Client: The target is a winged helix DNA-binding protein from Streptosporangiaceae: MSDDDTRPGDTQPDGTASDRHGPGGTAADRDVPDRHGPELGVPELDPVIHAQARLRVVATLNVLPDGDEMAFNSMKQLLGMTAGNLSVHLTKLEDAGYVRINKTHRGRTPVTFVALTKRGRLAFEEYTKAVRALLDNAGGRP

The starting antibody Fv is: VH: QVKLVESGGGVVQPGRSLRLSCEASGFTSFNDASHWVRQAPGKGLEWVAVILLFLGLKYYADSVKGRFTISRDNSKNTVFMQMDSLRAEDTAVYYCHRKDHKRGKYFDYWGQGTLVTVSS VL: DIQMTQSPSTLSASVGDRVTITCRASQFIKNKLAWYQQKPGKAPKLLIYKASKLASGVPSRFSGSGSETHFTLTISSLQPDDVATYYCQERRFLPYTFGQGTKVEIK

Predicted structure:
């Protein structure tokens, strides 16, 4: 029996109203500062990347060298996504400037290739730093 | 400094299982991929599988799909390949392979290989 | 899957000779081609990536050329240390397919 590392279908919360509030509230009657763990500012996760399908797309493209591309059909197979689902998410990533989509032909056959932009790669690097910080803090680890 | 070390090879009968390990050291990124590549005695290289280390996404060659399972333990910098229902044609040296592409430079890293022999 | 066809299968040449190995992809792969050298009992070693870029530490007598579907690896002056089997690998479409290899020997 093999453990499947395939991510289960997490429901991603909307990134709306990501409260980029500074440390602490403004309440005059603050609670006792001694807590069961320090309350630290939680890193914000990029809402375009913090969605199950788009995270999988960006992580897949990130393994390629800068400027390299992956065929749409290769991505579809690797991710186990339908063509329509993958296309919708690639469009959202393109709108954010995180991927570049190159529609071309091999003879008369259309072929689509996708690359992670420099902006997209940087955004994913920041996303993974934020995730690591969340996991380290939430797990009670140093 | 950067090193990949495979282990877990051996001699088994058809239909049995083996588990290969690949320990990595000196790598600084977890956003990369780890591959398995095999080589039957006297034959060429054959790509087998990949795991993307961050999310654990996997892809397999058709020749092993359904029988081999690649996995990882990032806390130990180790990639595994569970090989079930082994066949004589799976006899090969199995290499762990990672690439790294930082600062415009391209690096390929290979382990020394581990021999799997499937014979009656 | 992409088929990668190398030729010749075996090549014998003298020290100092110019050696050329070819690799043909069954589909367009742009410049996403790597060349590997493998000596007996050793893991493969990267020589060329992106069809023509020399990997770190590889002697300048090695060069790669080609694009689209036809690629060549050239050794400008064959040395005894170059006795090995050479593989091309496409890196545009998963699975990343290897050629069947070209064994280079010295006469």
């Amino acid at each position: 029996m093999s453990d499947d590392d395939t991510r289960p279908g997490d429901t991603q919360p909307d990134g709306t109203a990501s409260d980029r509030h500074g440390p602490g509230g403004t309440a005059a009657d603050r609670d006792v500062p001694d807590r069961h763990g320090p309350e630290l500012g939680v890193p914000e996760l990029d809402p375009v990347i913090h969605a199950q399908a788009r995270l999988r797309v960006v992580a897949t493209l990130n393994v390629l060298p800068d400027g390299d591309e992956m065929a749409f059909n290769s991505m579809k197979q690797l991710l186990g996504m339908t063509a329509g689902n993958l296309s919708v998410h690639l469009t959202k990533l393109e709108d954010a400037g995180y991927v570049r989509i190159n529609k071309t032909h091999r003879g008369r056959t259309p072929v689509t290739f996708v690359a992670l932009t420099k902006r997209g790669r940087l955004a994913f690097e920041e996303y993974t730093k934020a995730v690591r910080a969340l996991l380290d803090n939430a797990g009670g680890r140093p | 400094q950067v090193k990949l070390v495979e282990s877990g090879g051996g001699v088994v009968q058809p239909g049995r299982s083996l588990r290969l390990s690949c320990e990595a050291s000196g790598f600084t990124s977890f956003n990369d991929a780890s591959h398995w590549v095999r080589q039957a005695p006297g034959k060429g290289l054959e790509w087998v599988a990949v795991i993307l280390l961050f999310l654990g996404l996997k892809y397999y060659a058709d020749s092993v799909k359904g029988r081999f399972t690649i996995s990882r333990d990032n806390s130990k910098n180790t990639v595994f390949m569970q090989m079930d229902s082994l066949r004589a044609e799976d006899t090969a040296v199995y290499y762990c392979h990672r690439k790294d592409h930082k600062r415009g430079k391209y690096f390929d890293y290979w382990g020394q290989g581990t021999l799997v022999t499937v014979s009656s | 899957d992409i088929q990668m066809t190398q030729s010749p299968s075996t090549l014998s040449a003298s020290v100092g000779d110019r050696v050329t190995i070819t690799c043909r992809a069954s589909q367009f792969i742009k410049n996403k081609l790597a060349w590997y050298q493998q000596k007996p009992g050793k893991a493969p070693k990267l020589l060329i990536y992106k069809a023509s870029k020399l990997a770190s530490g590889v002697p300048s007598r090695f060069s790669g050329s080609g694009s689209e579907t036809h690629f060549t690896l050239t050794i400008s002056s064959l040395q005894p240390d170059d006795v090995a089997t050479y593989y091309c690998q496409e890196r545009r479409f998963l699975p990343y397919t290897f050629g069947q290899g070209t064994k280079v020997e010295i006469k």

Consultant: Every structure and change in binding discussed here is a prediction, not a measurement.

Client: Numbering sequentially along each chain, what happens with leucine in place of VH Phe30 and glycine in place of VH Tyr59?

Consultant: VH Phe30 rests against target Thr128 and Arg132, while VH Tyr59 hydrogen-bonds to target Gln77 and touches Leu78. The mutant ranks lower than the starting design, which remains the reference. Its pose is too uncertain to describe. Losing aromatic surface may hurt, but neither mutation can be singled out.

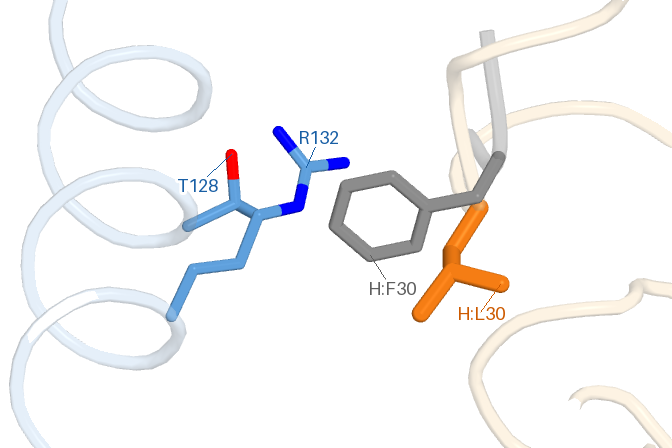
Leucine in place of VH Phe30, near target Thr128 and Arg132, with the old side chain gray, the new orange and the target blue. In every panel, a dashed line is a polar contact in that particular model; the text follows the consensus of the predictions, so the two can differ.

Client: What about tyrosine in place of VH Leu57, with asparagine in place of VL Tyr96?

Consultant: VH Leu57 lies against target Arg56, and VL Tyr96 grazes target Leu64. Predicted binding is weaker. No reliable pose emerges, so contacts cannot tell us why.

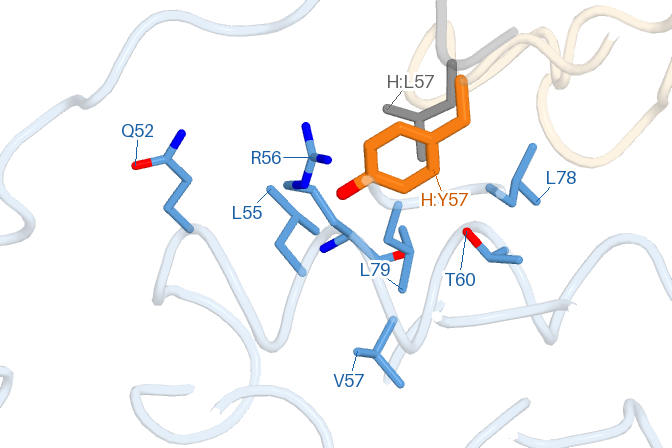
Tyrosine in place of VH Leu57, overlaid on the earlier pose near target Arg56, Leu78 and Leu79.

Client: And serine in place of VL Lys32?

Consultant: This CDR-L1 lysine forms a salt bridge with target Asp68. The result is a large predicted gain, and the mutant becomes the reference. Serine makes no lasting target contact, but the binder shifts: VH Leu57 reaches target Leu79, while VH Phe54 leaves target Phe124. VL Lys50 also pairs with target Asp68, so perhaps a second lysine there is dispensable and a shorter side chain allows a better fit.

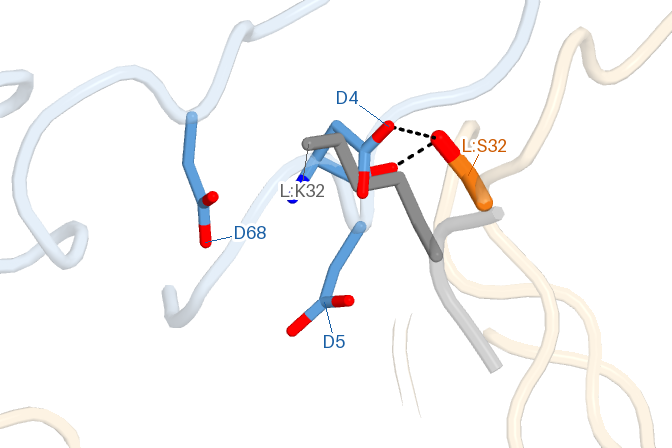
Serine in place of VL Lys32, with target Asp4, Asp5 and Asp68.

Client: How about tryptophan in place of VH Tyr59 and serine in place of VL Arg91?

Consultant: The tyrosine still engages target Gln77 and Leu78; the arginine has no stable target partner. Predicted binding is essentially unchanged, so the reference stays. Tryptophan meets target Thr60 and Leu78 and hydrogen-bonds to the latter's backbone, while serine brushes target Leu64 and Asp68. The new contacts may simply balance those given up.

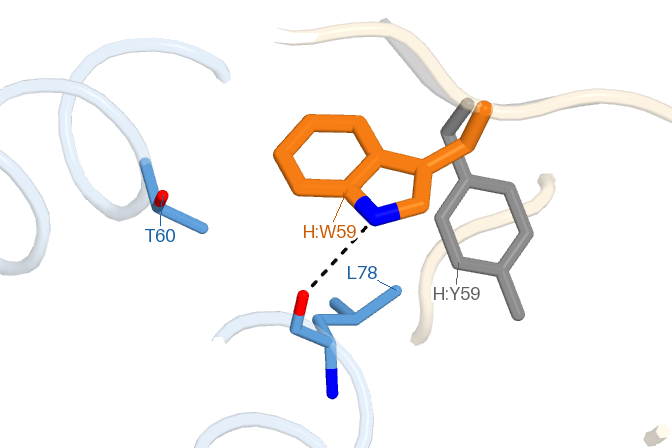
Tryptophan in place of VH Tyr59, near target Thr60 and Leu78, with the old binder overlaid on the new pose.

Client: What does threonine in place of VH Leu55 do?

Consultant: That CDR-H2 leucine sits against Arg56 and Ala59 on a target helix. The predicted effect is negative. Threonine only skims both residues, and the pose moves. Being shorter and more polar, it probably covers this patch less well.

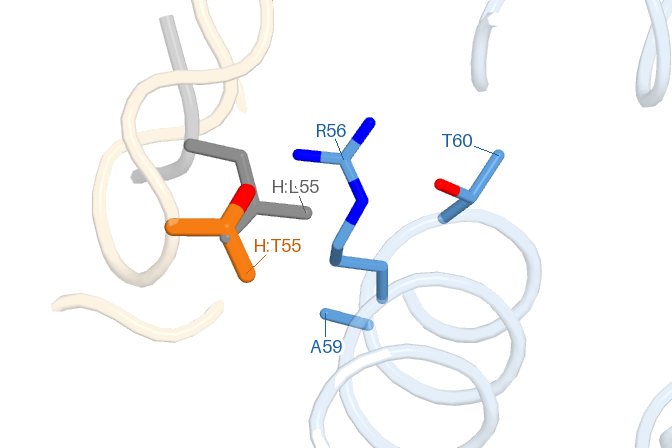
Threonine in place of VH Leu55, beside target Arg56, Ala59 and Thr60.

Client: And alanine in place of VL Lys50?

Consultant: This CDR-L2 lysine makes a salt bridge to Asp68 in a target loop. The mutant is predicted to bind far worse. Alanine has no steady contact, and in the altered pose VH Asn31 loses its hydrogen bonds to target Ala59 and Asn62. With VL Lys32 already gone, the acidic loop likely depends on this positive charge.

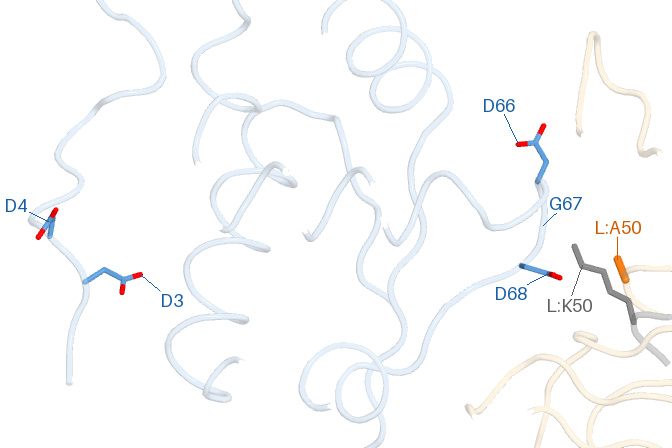
Alanine in place of VL Lys50, with target Asp66, Gly67 and Asp68.

Client: What follows from tyrosine in place of VH Asn31?

Consultant: From CDR-H1, the asparagine hydrogen-bonds to target Asn62 and the backbone of Ala59. There is a large predicted loss. Tyrosine leans on target Phe124 and Thr128 instead, and VH Phe30 loses its contact with that phenylalanine. The ring's packing apparently cannot replace a compact amide's hydrogen bonds.

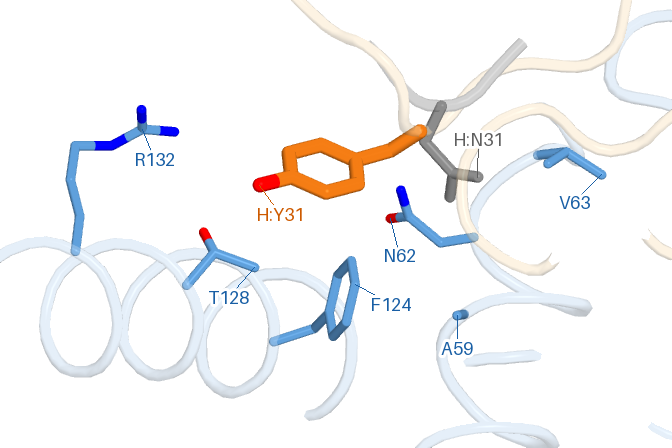
Tyrosine in place of VH Asn31, among target Ala59, Asn62, Phe124 and Thr128.

Client: Suppose threonine in place of VH Leu55 comes with glutamine in place of VL Arg92?

Consultant: The leucine covers target Arg56 and Ala59; the CDR-L3 arginine pairs with target Glu69 and lies against Phe113. This mutant ranks about level with the reference and is not kept. Threonine again makes only faint contact. Glutamine retains target Phe113 and hydrogen-bonds to the backbone of Ala71. Since threonine alone ranks lower, glutamine seems to compensate in this setting.

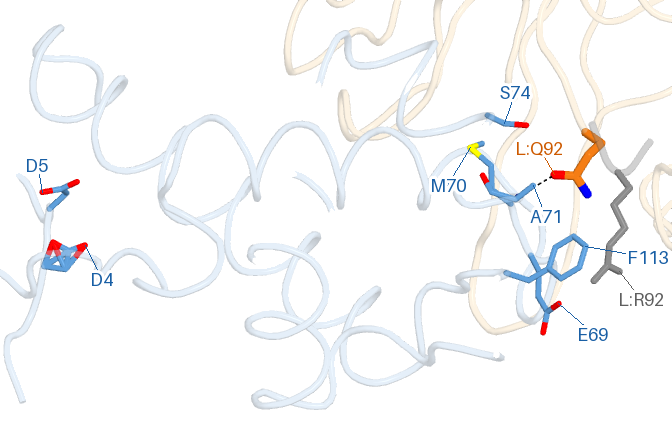
Glutamine in place of VL Arg92, near target Glu69, Ala71 and Phe113.

Client: What about phenylalanine in place of VH Asp32 and leucine in place of VH Lys99?

Consultant: The aspartate grazes target Val63, and the CDR-H3 lysine has no consistent target contact. Predicted binding is stronger, and both mutations join VL Ser32 in the reference. Phenylalanine still only grazes target Val63, but leucine settles against target Pro65. As the pose adjusts, VL Tyr49 also reaches that proline, VH Ala33 meets target Val63, and VH His101 hydrogen-bonds to the backbone of target Asp66. Nonpolar side chains plausibly suit this stretch better than charges, though their separate contributions are unknown.

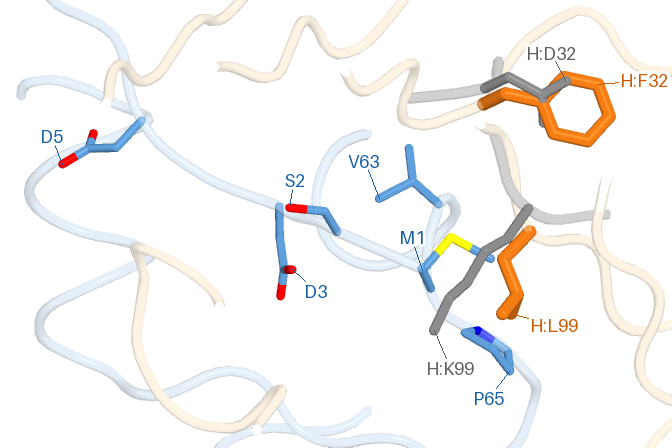
Leucine in place of VH Lys99 and phenylalanine in place of VH Asp32, with target Val63 and Pro65.

Client: How do serine in place of VL Arg91 and serine in place of VL Phe93 fare?

Consultant: The arginine has no firm target contact, whereas the phenylalanine nestles among target Ala71, Arg106, Val111 and Phe113. The mutant ranks lower. VL Ser91 stays unengaged, and VL Ser93 merely brushes target Ala71 and Ser74. Losing the ring against the target's strands is a likely cause, though it is not isolated.

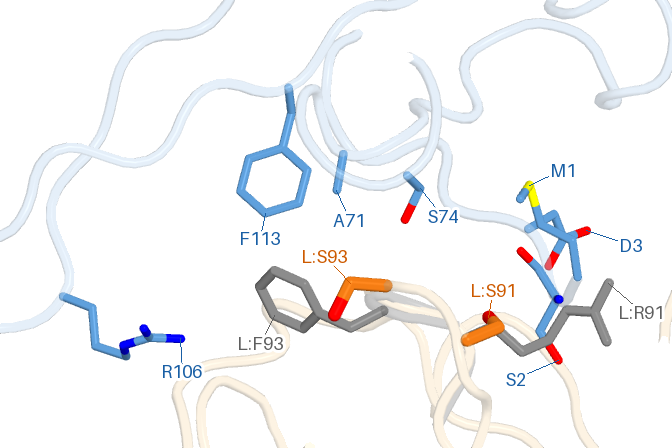
Serines in place of VL Phe93 and Arg91, with target Ala71, Ser74, Arg106 and Phe113.

Client: And tryptophan in place of VH Tyr59, by itself?

Consultant: In the current reference, the tyrosine hardly reaches target Gln77. The mutation brings a predicted loss. Tryptophan contacts target Ser74, Gln77 and Leu78, but VH Phe30 leaves target Phe124 and Thr128, and VH Asn31 loses its bond to target Ala59. Both tryptophan mutants shift the pose, suggesting that local packing is paid for elsewhere.

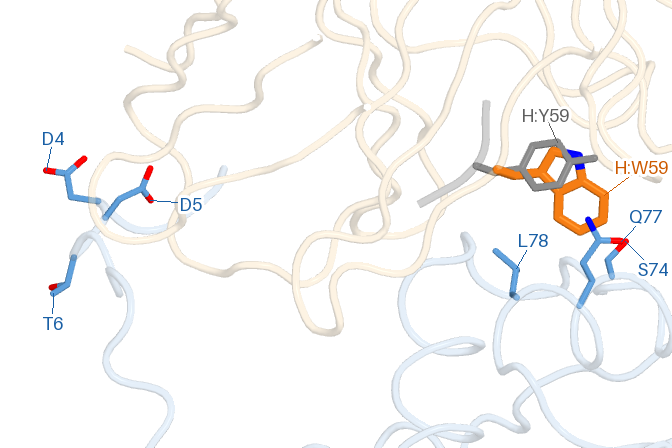
Tryptophan in place of VH Tyr59, beside target Ser74, Gln77 and Leu78.

Client: What of glutamine in place of VL Arg92 with isoleucine in place of VL Leu94?

Consultant: The arginine engages target Glu69 and Phe113; the leucine lightly touches target Ser74. This pair is predicted to bind worse. Glutamine keeps target Phe113 without the salt bridge, while isoleucine presses against target Ser74 and bonds to it through its own backbone. Those additions may not cover the missing charge and the contacts that VH Phe30 and Asn31 again lose.

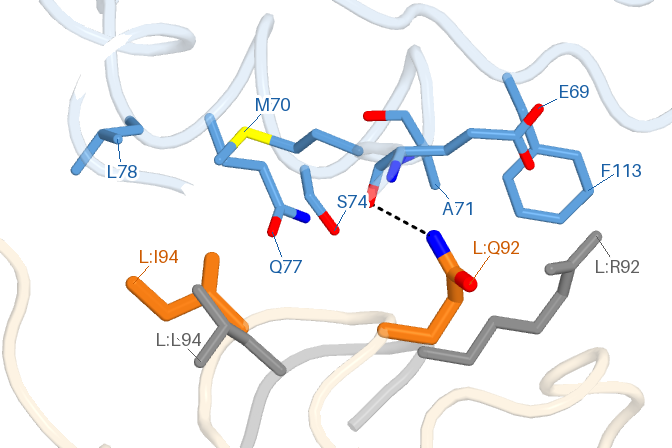
Glutamine in place of VL Arg92 and isoleucine in place of VL Leu94, with target Glu69, Ser74 and Phe113.

Client: And glutamine in place of VL Arg92 with serine in place of VL Pro95?

Consultant: The arginine has the same partners, and the proline has no regular target contact. The predicted effect is negative. Glutamine touches target Phe113 and bonds to the backbone of Glu69; serine finds no partner. VH His101 gains hydrogen bonds, but VH Phe30 and Asn31 lose contacts. The missing salt bridge or a more flexible CDR-L3 could be responsible.

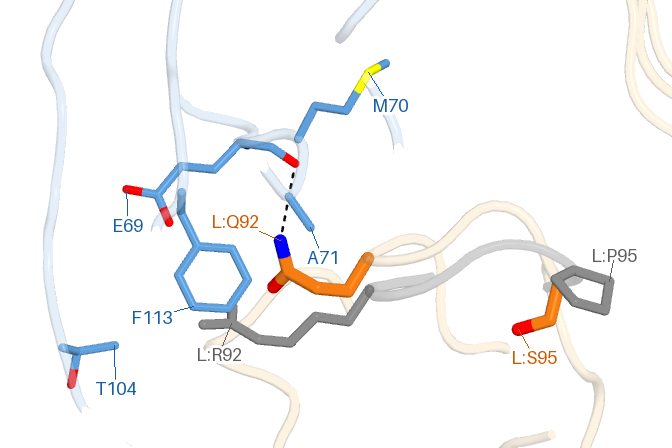
Glutamine in place of VL Arg92 and serine in place of VL Pro95, with target Glu69 and Phe113.

Client: What happens with phenylalanine in place of VH Lys105 and serine in place of VL Arg91?

Consultant: Neither original residue holds a steady target contact. Predicted binding is much weaker. Neither replacement engages the target either, but the pose changes, separating VH His101 from target Asp66 and VL Tyr49 from target Pro65 while other contacts form. Removing two positive charges may matter near an acidic target surface; the contacts alone do not explain so large a drop.

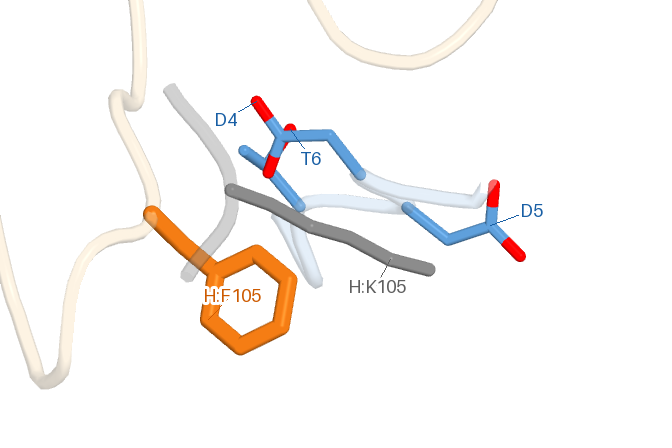
Phenylalanine in place of VH Lys105, with target Asp4, Asp5 and Thr6 and the old binder overlaid on the new pose.

Client: What does glutamine in place of VL Arg92 do alone?

Consultant: The arginine bridges to target Glu69 and rests on Phe113. The mutant ranks lower. Glutamine preserves only the packing, and VH Phe30 and Asn31 lose contacts as the binder moves. The salt bridge probably helps hold this reference's pose, although glutamine's apparent benefit alongside VH Thr55 in the earlier reference suggests that context matters.

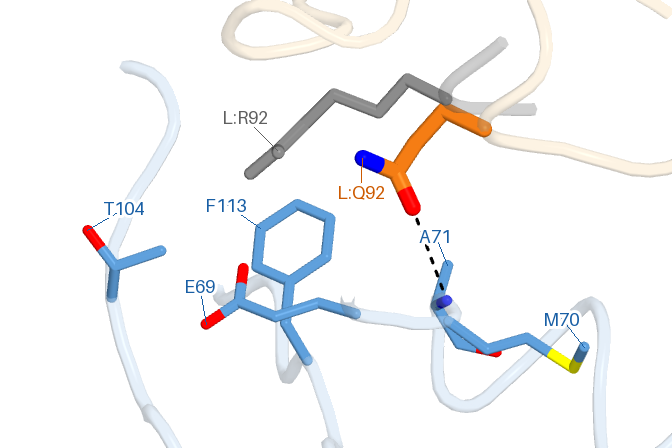
Glutamine in place of VL Arg92, beside target Glu69, Ala71 and Phe113.

Client: Which design is best overall?

Consultant: It carries serine in place of VL Lys32, phenylalanine in place of VH Asp32 and leucine in place of VH Lys99. It ranks far higher than the start, with a confidently modelled interface: VH: QVKLVESGGGVVQPGRSLRLSCEASGFTSFNFASHWVRQAPGKGLEWVAVILLFLGLKYYADSVKGRFTISRDNSKNTVFMQMDSLRAEDTAVYYCHRLDHKRGKYFDYWGQGTLVTVSS VL: DIQMTQSPSTLSASVGDRVTITCRASQFIKNSLAWYQQKPGKAPKLLIYKASKLASGVPSRFSGSGSETHFTLTISSLQPDDVATYYCQERRFLPYTFGQGTKVEIK

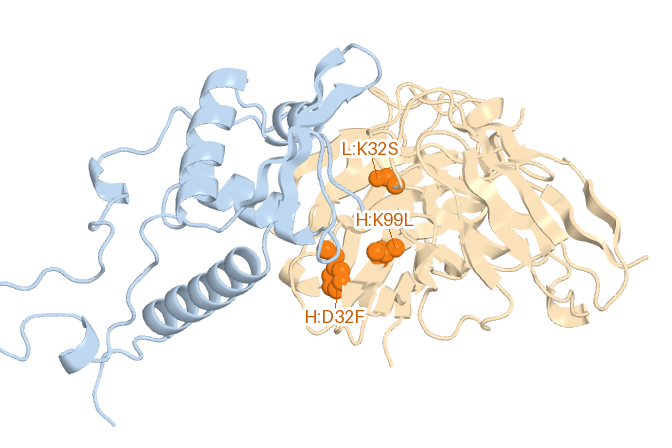
The final complex, with the target pale blue, the binder pale orange and the mutated side chains as orange spheres.

Client: So what does this target want from a binder?

Consultant: Along the target's helices, the predictions favor leucine at VH 55 against target Arg56 and Ala59, and a compact hydrogen-bonding asparagine at VH 31. VH Phe30, Leu52, Phe54 and Leu57 supply the surrounding hydrophobic packing. Near target Val63 and Pro65, they favor the nonpolar pair VH Phe32 and Leu99, and against the strands, probably an aromatic ring at VL 93.

For the acidic loop, they favor well-placed positive charges: lysine at VL 50 for target Asp68 and, in the best design, arginine at VL 92 for target Glu69, but a small serine at VL 32. They argue against removing those two charges, putting a bulky ring at VH 31, or accepting extra local packing, as with tryptophan at VH 59, at the cost of the CDR-H1 contacts.